# Designing a minibinder against ribonuclease VapC

How can a helical protein hold on to a surface made largely of loops and rich in acidic side chains? This site on the bacterial ribonuclease VapC offers carboxylates, backbone groups and scattered nonpolar patches. Burying a polar group costs it its water, so a binder must supply a replacement partner while also fitting the surface.

Target sequence: MSSYCPDVNVWIALTYRGHQHHLSANSWFATLDDETAYFCRLTQLGFLRLLTLSQVMHEDIQSQKQAWVTYDRLMESDNVAFLTEPDAAQLEFTLRRLSSSTLASSQQWPDAYLAAFANTSALTLVTFDRALSRSAPGTVLLLS

Starting binder, 88 residues: MNEIFEILLKDDDPEIRRRAKELAALYERIAKGNPALRGKMAAEREKVESLAARAKKEDPGKSPEELLAELYAKQLGRIEKIVRRAAQ

Modelled complex:
């Protein structure tokens, strides 16, 4: 059984009751026993950013201090931990393969990094994004 | 030797010591060529240390060594899955 690398939106859905996928994210998280869901630096920073963004949180917008409290509470779970890049050279090699389009796109960079991170860390990427689930190397868990 | 196994090999429970010995041997064979495995083991160690610090506040009479041993014993199933999955 693999451990997991949730994308930023899965982390938000897990913690924010107003998120359209809140129940789906929590249903998945409740199935974890000996598995770990890992933050990496990119998803940690993305999570903190979205908690402080009114377009995402609406009336429940958080200050930066509150966002760190929310993160710390999530990290109190036995099934949540933080993982650093285990092999930066291999990650960059994979990232370059996933981001070699001749078209300009500012939206692909975080997705490509996360897919590369999950792949080089031997983790299952968890996402609601069907396009990401198709393009990412390795194992993906698509939630709905 | 990885610190997780150093602690588990000293556990009072002989079954925990036996499992730790098997896992330590397997880890030693595969960890050098497997940065992902080493990273996940480091993350589990850091997680246990964080849990131990919190638990110390709730039971200040326990030594840090006792808290770490109890937490690693509870995490042994998770540690075993990480190591054995990497060996496949």

The binder meets the target with its third and fourth helices. All structures and changes in binding here come from computation, not experiment. Each trial is compared with the parent sequence, meaning the best design so far, and mutations always refer to the binder.

Trial 1. Ala36Arg ranks far lower than the parent sequence. The alanine, on helix 3, rests against target Ser121, whereas the arginine variant has no reliably modelled complex. A spot that suits a methyl group probably cannot take a long, charged side chain.

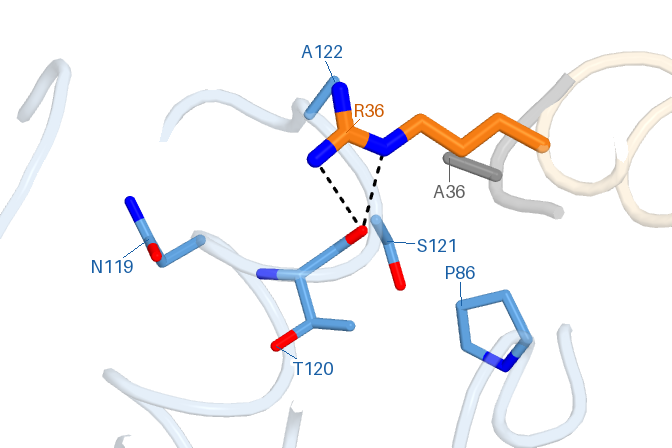
Ala36Arg near target Pro86 and Ser121, with the old side chain gray, the new one orange and target residues blue. Dashes in these pictures mark polar contacts in a single prediction; some don't hold up in repeat predictions, and the text doesn't count them.

Trial 2. Lys81Met is a much poorer predicted binder. The lysine, on helix 4, lies against target Asp34, and with methionine the model cannot settle on a placement. Methionine keeps the length but loses the charged tip, which suggests that this acidic loop prefers a polar neighbor.

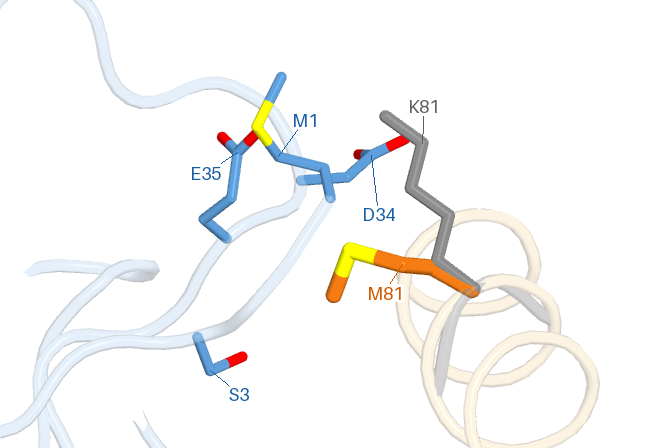
Lys81Met overlaid on the parent's pose, near target Asp34 and Glu35.

Trial 3. Gly77Tyr+Lys81Arg ranks far lower. In the parent, Gly77 grazes target Asp34 and Lys81 leans on it, but the variant's position is uncertain. Arginine preserves the charge, so crowding is a plausible cause, though neither mutation can be singled out.

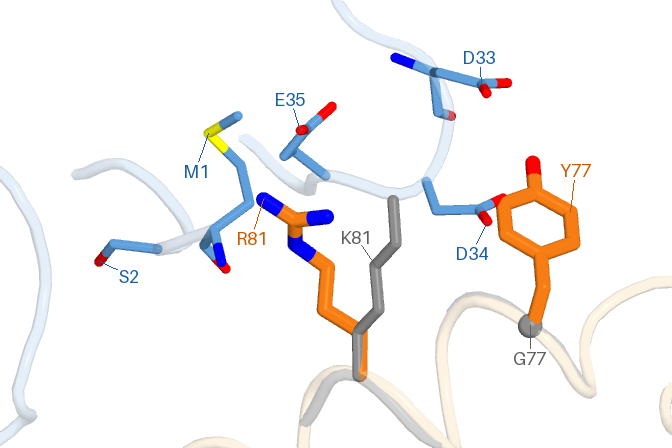
Gly77Tyr+Lys81Arg overlaid on the parent's pose, near target Asp33, Asp34 and Glu35.

Trial 4. Gly39Ala ranks higher and becomes the parent sequence. Glycine only brushes target Leu83, while alanine packs against target Pro86. Binder Arg78 also gains a hydrogen bond to the backbone of target Asp78, although binder Lys40 loses its packing on target Tyr38 and Leu83. The methyl group probably fills a small nonpolar gap, and may also steady helix 3.

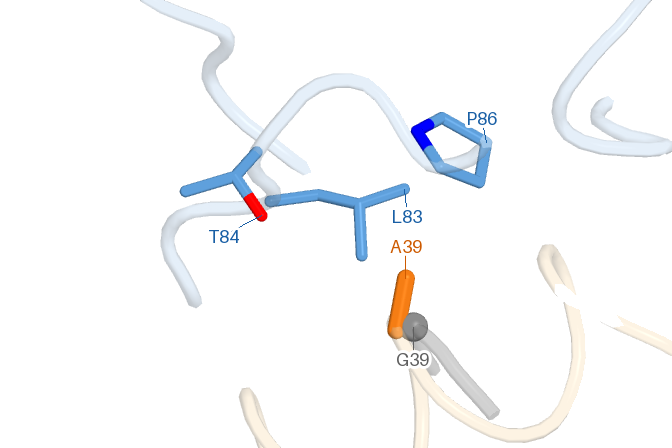
Gly39Ala beside target Leu83, Thr84 and Pro86.

Trial 5. With Arg78Glu, predicted binding is far poorer. This helix 4 arginine hydrogen-bonds to target Thr36 and to the backbones of target Asp33, Asp34 and Asp78. The glutamate variant yields no dependable complex. Its carboxylate cannot donate those bonds and is likely repelled by the surrounding aspartates.

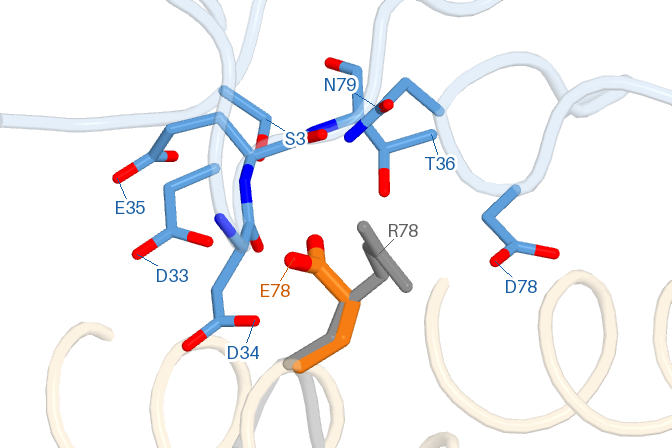
Arg78Glu overlaid on the parent's pose, among target Asp33, Asp34, Thr36 and Asp78.

Trial 6. Gly77Val ranks about level with the parent sequence, which is kept. Valine packs against target Asp34, which glycine hardly reaches. Binder Lys81 gains a salt bridge to that aspartate, while binder Arg85 loses one to target Glu35. The exchange may simply cancel out.

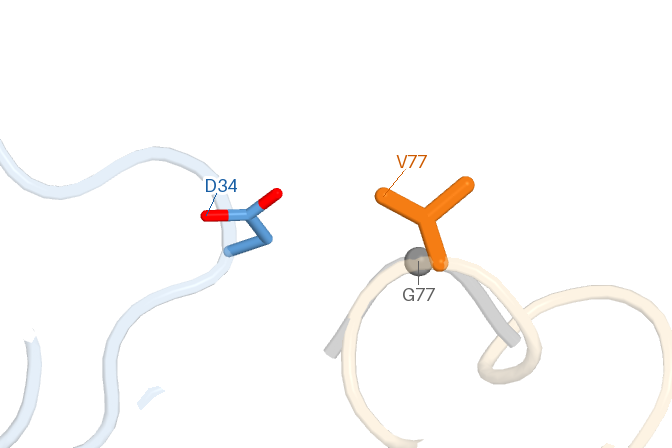
Gly77Val beside target Asp34.

Trial 7. Gly77His leaves the ranking essentially unchanged and is not adopted. Histidine also rests on target Asp34, with the same trade of salt bridges. Two quite different side chains give one result, suggesting that extra contact here is worth little.

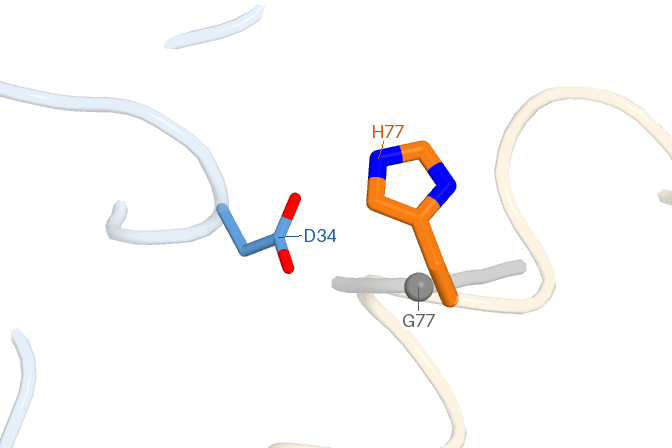
Gly77His beside target Asp34.

Trial 8. Leu51Asn is neither a better nor a poorer predicted binder, so leucine stays. On helix 3, the leucine skims target Glu76 and Asp78, and asparagine skims only Asp78. An amide suits acidic surroundings in principle, but this one forms no hydrogen bond to the target.

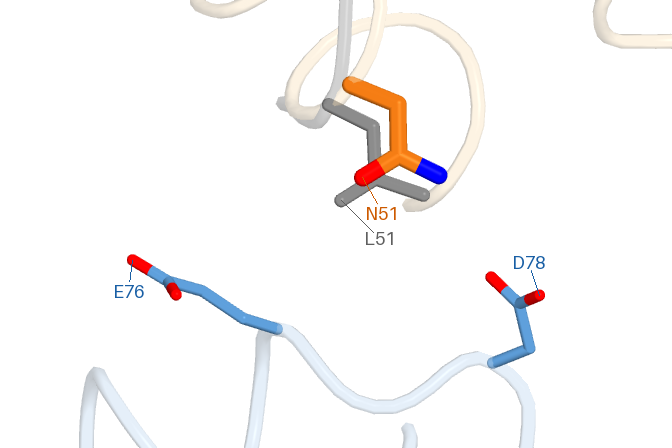
Leu51Asn near target Glu76 and Asp78.

Trial 9. Lys47Met ranks far below the parent sequence. This helix 3 lysine hydrogen-bonds to the backbones of target Met75, Ser77 and Val80, and without it no trustworthy complex emerges. Backbone carbonyls clustered near a helix end are good partners for an ammonium group. Methionine would probably leave them unsatisfied.

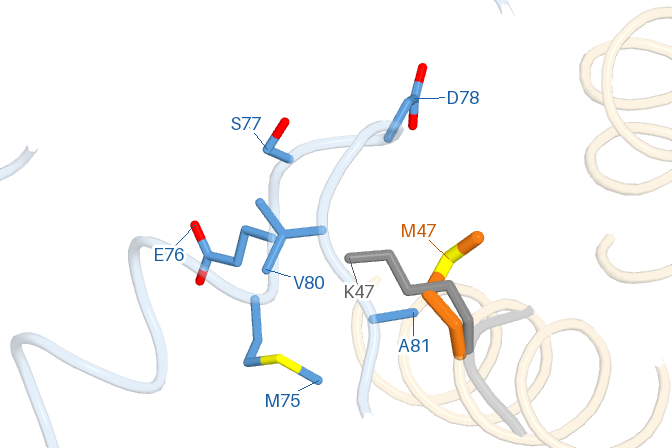
Lys47Met overlaid on the parent's pose, near target Met75, Ser77 and Val80.

Trial 10. Leu51Gln is a better predicted binder and is carried forward. Glutamine turns leucine's glancing contact into a hydrogen bond with target Asp78, and binder Lys47 now packs against that residue too. Compare asparagine in trial 8: the amide is the same, so the extra methylene apparently supplies the necessary reach.

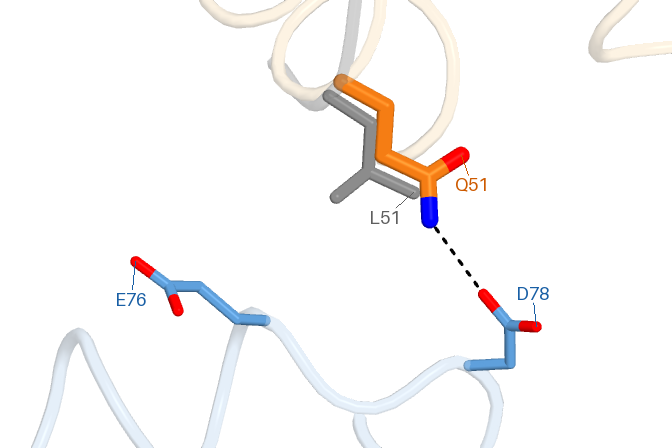
Leu51Gln near target Glu76 and Asp78.

Trial 11. Ala43Ser makes no real difference to the ranking and is set aside. The alanine, on helix 3, lightly touches target Tyr38, Phe82 and Leu83, while serine hydrogen-bonds to the Phe82 backbone. The new bond may only repay the cost of taking a hydroxyl out of water.

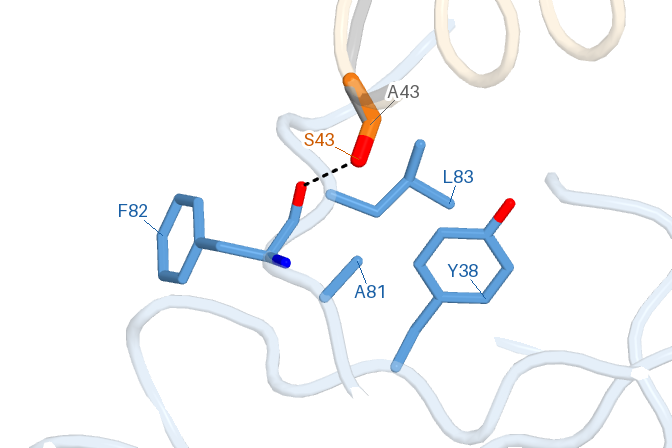
Ala43Ser near target Tyr38, Phe82 and Leu83.

Trial 12. Glu44Arg+Gln51Lys ranks about the same, and the parent sequence stands. Glu44, on helix 3, has no consistent target contact in this parent, whereas arginine hydrogen-bonds to target Thr36 and the Asp78 backbone. Lys51 replaces glutamine's bond with a salt bridge to target Asp78 and a bond to the target Glu76 backbone. Binder Lys47 gains packing on target Ala81, but binder Arg78 loses its bond to the target Asp34 backbone. The contacts look attractive and do not explain the absence of a gain.

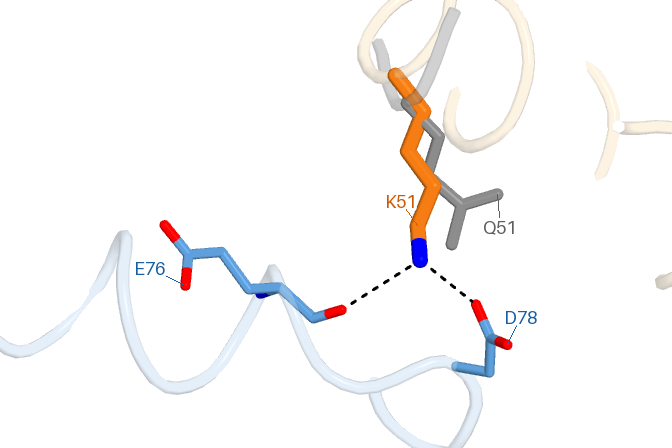
Gln51Lys near target Glu76 and Asp78.

Trial 13. Glu44Arg+Lys81His ranks higher, making it the new parent sequence. Arg44 again bonds to target Thr36 and the Asp78 backbone. His81 gives up lysine's salt bridge to target Glu35, but packs on target Asp34 and Glu35 and hydrogen-bonds to the target Met1 backbone. Binder Lys40 regains target Tyr38, and binder Arg78 gains a salt bridge to target Asp78 while losing its Asp34 backbone bond. Removing a negative charge and placing a polar ring beside these acidic loops could both help, but neither mutation is tested alone.

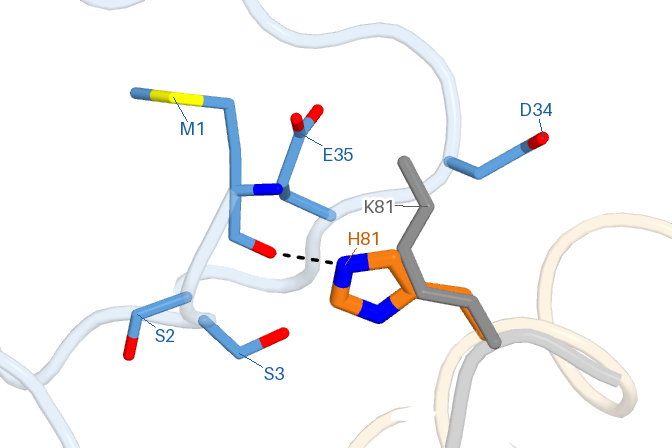
Lys81His near target Met1, Asp34 and Glu35.

Trial 14. Gln75His is a far poorer predicted binder. The glutamine, on helix 4, hydrogen-bonds to target Asp78, while histidine merely grazes target Ala30. Binder Arg54 picks up target Glu76, but binder Arg78 loses its salt bridge, and binder Pro35 and Lys40 lose packing on target Asp87 and Tyr38, respectively. Such scattered changes suggest that the glutamine helps position the whole binder.

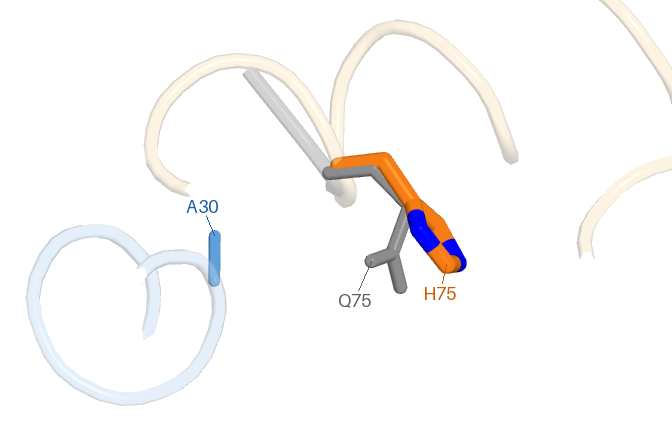
Gln75His near target Ala30, with the parent overlaid on the new pose.

Trial 15. Gly77Met ranks much lower. Glycine has only marginal contact with target Asp34, and the methionine variant cannot be placed with confidence. Valine and histidine were tolerated in an earlier parent, so bulk alone is an inadequate explanation, and the contacts offer no better one.

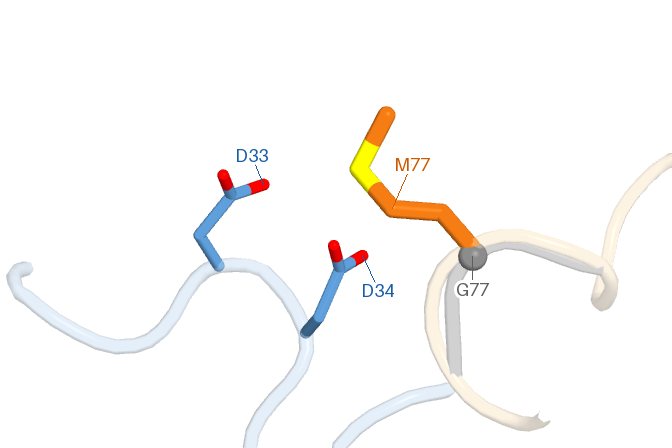
Gly77Met overlaid on the parent's pose, near target Asp33 and Asp34.

Trial 16. Arg78Pro falls far below the parent sequence in rank. Proline still touches target Asp34, but the bond to the target Asp33 backbone and the salt bridge to target Asp78 disappear. Binder His81 gains packing on target Met1, while binder Lys40 loses target Tyr38. As with glutamate, losing a positively charged hydrogen-bond donor is the likely problem, and proline may also distort helix 4.

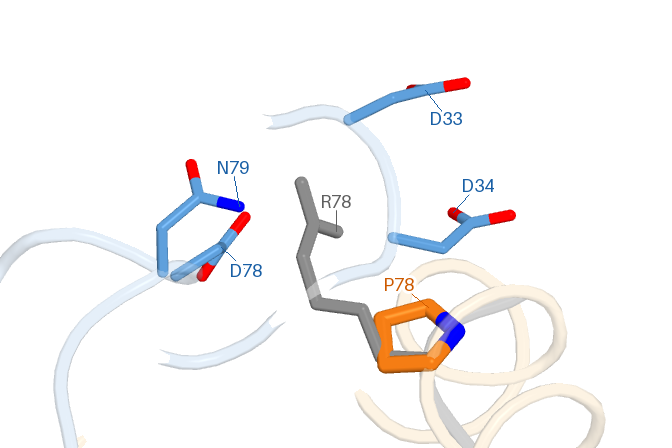
Arg78Pro among target Asp33, Asp34 and Asp78.

Trial 17. Arg85Glu ranks on a par with the parent sequence and is not retained. Near the end of helix 4, arginine lies against target Met1, whereas glutamate hydrogen-bonds to target Ser2 and the Ser3 backbone. Charge reversal is probably tolerated here because the target's N-terminus offers partners for either side chain.

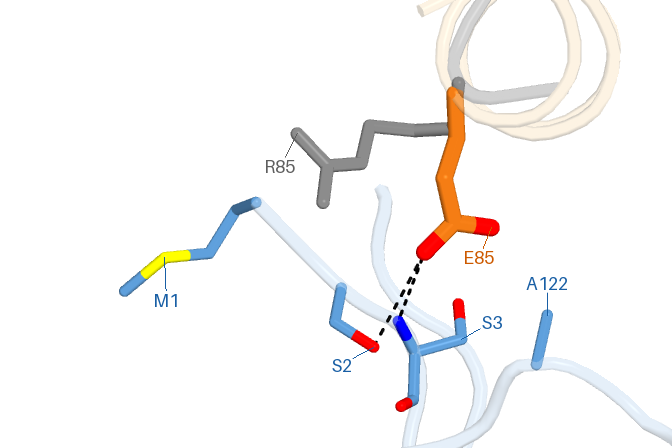
Arg85Glu near target Met1, Ser2 and Ser3.

Trial 18. Ala39Val gives a much poorer predicted binder. Alanine fits against target Pro86, but valine produces no credible arrangement of the two proteins. With glycine also ranking below alanine, the gap seems sized for one methyl group. Valine's branching is less favorable in a helix as well.

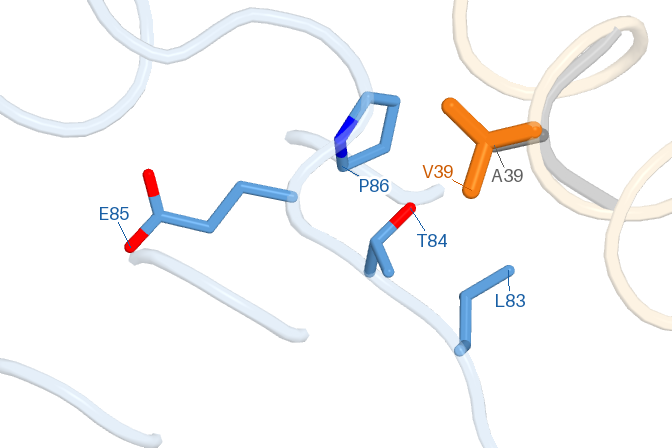
Ala39Val overlaid on the parent's pose, near target Leu83 and Pro86.

The best design overall comes from trial 13 and carries Gly39Ala+Glu44Arg+Leu51Gln+Lys81His. It ranks far higher than the starting binder, and its interface is modelled with confidence.

Final binder: MNEIFEILLKDDDPEIRRRAKELAALYERIAKGNPALRAKMAARREKVESQAARAKKEDPGKSPEELLAELYAKQLGRIEHIVRRAAQ

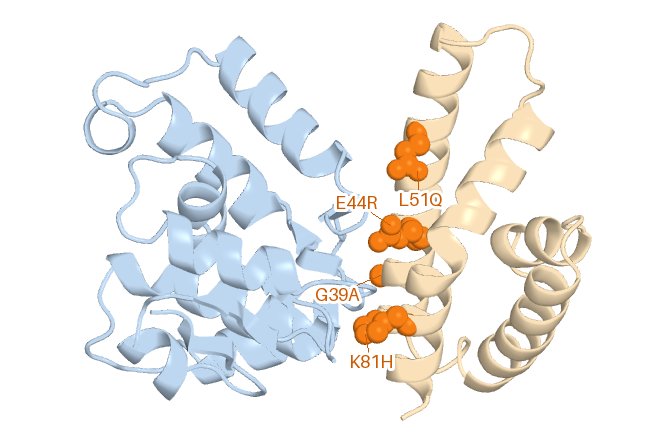
The final complex, with the target pale blue, the binder pale orange and side chains that differ from the start as orange spheres.

Against this target, the predictions favor small side chains where helix 3 approaches target Pro86 and Ser121, with alanine at binder positions 36 and 39. Nearby, binder Pro35 and Lys40 contribute packing, and Lys40 bonds to the target backbone, though neither was mutated.

The polar part of the site favors hydrogen-bond donors with enough reach. Binder Lys47 engages the backbone of target Met75, Ser77 and Val80, binder Arg78 spans the acidic loops, and binder Gln51 and Gln75 both bond to target Asp78. Binder Arg44 and His81 are supported as a pair.

The predictions argue against bulk at binder positions 36 and 39, methionine at 47, 77 or 81, histidine at 75, and glutamate or proline at 78. Positions 43 and 85 each tolerate the polar substitution tried, but their new hydrogen bonds bring no predicted gain. An added contact appears to help only when its length and chemistry suit the spot.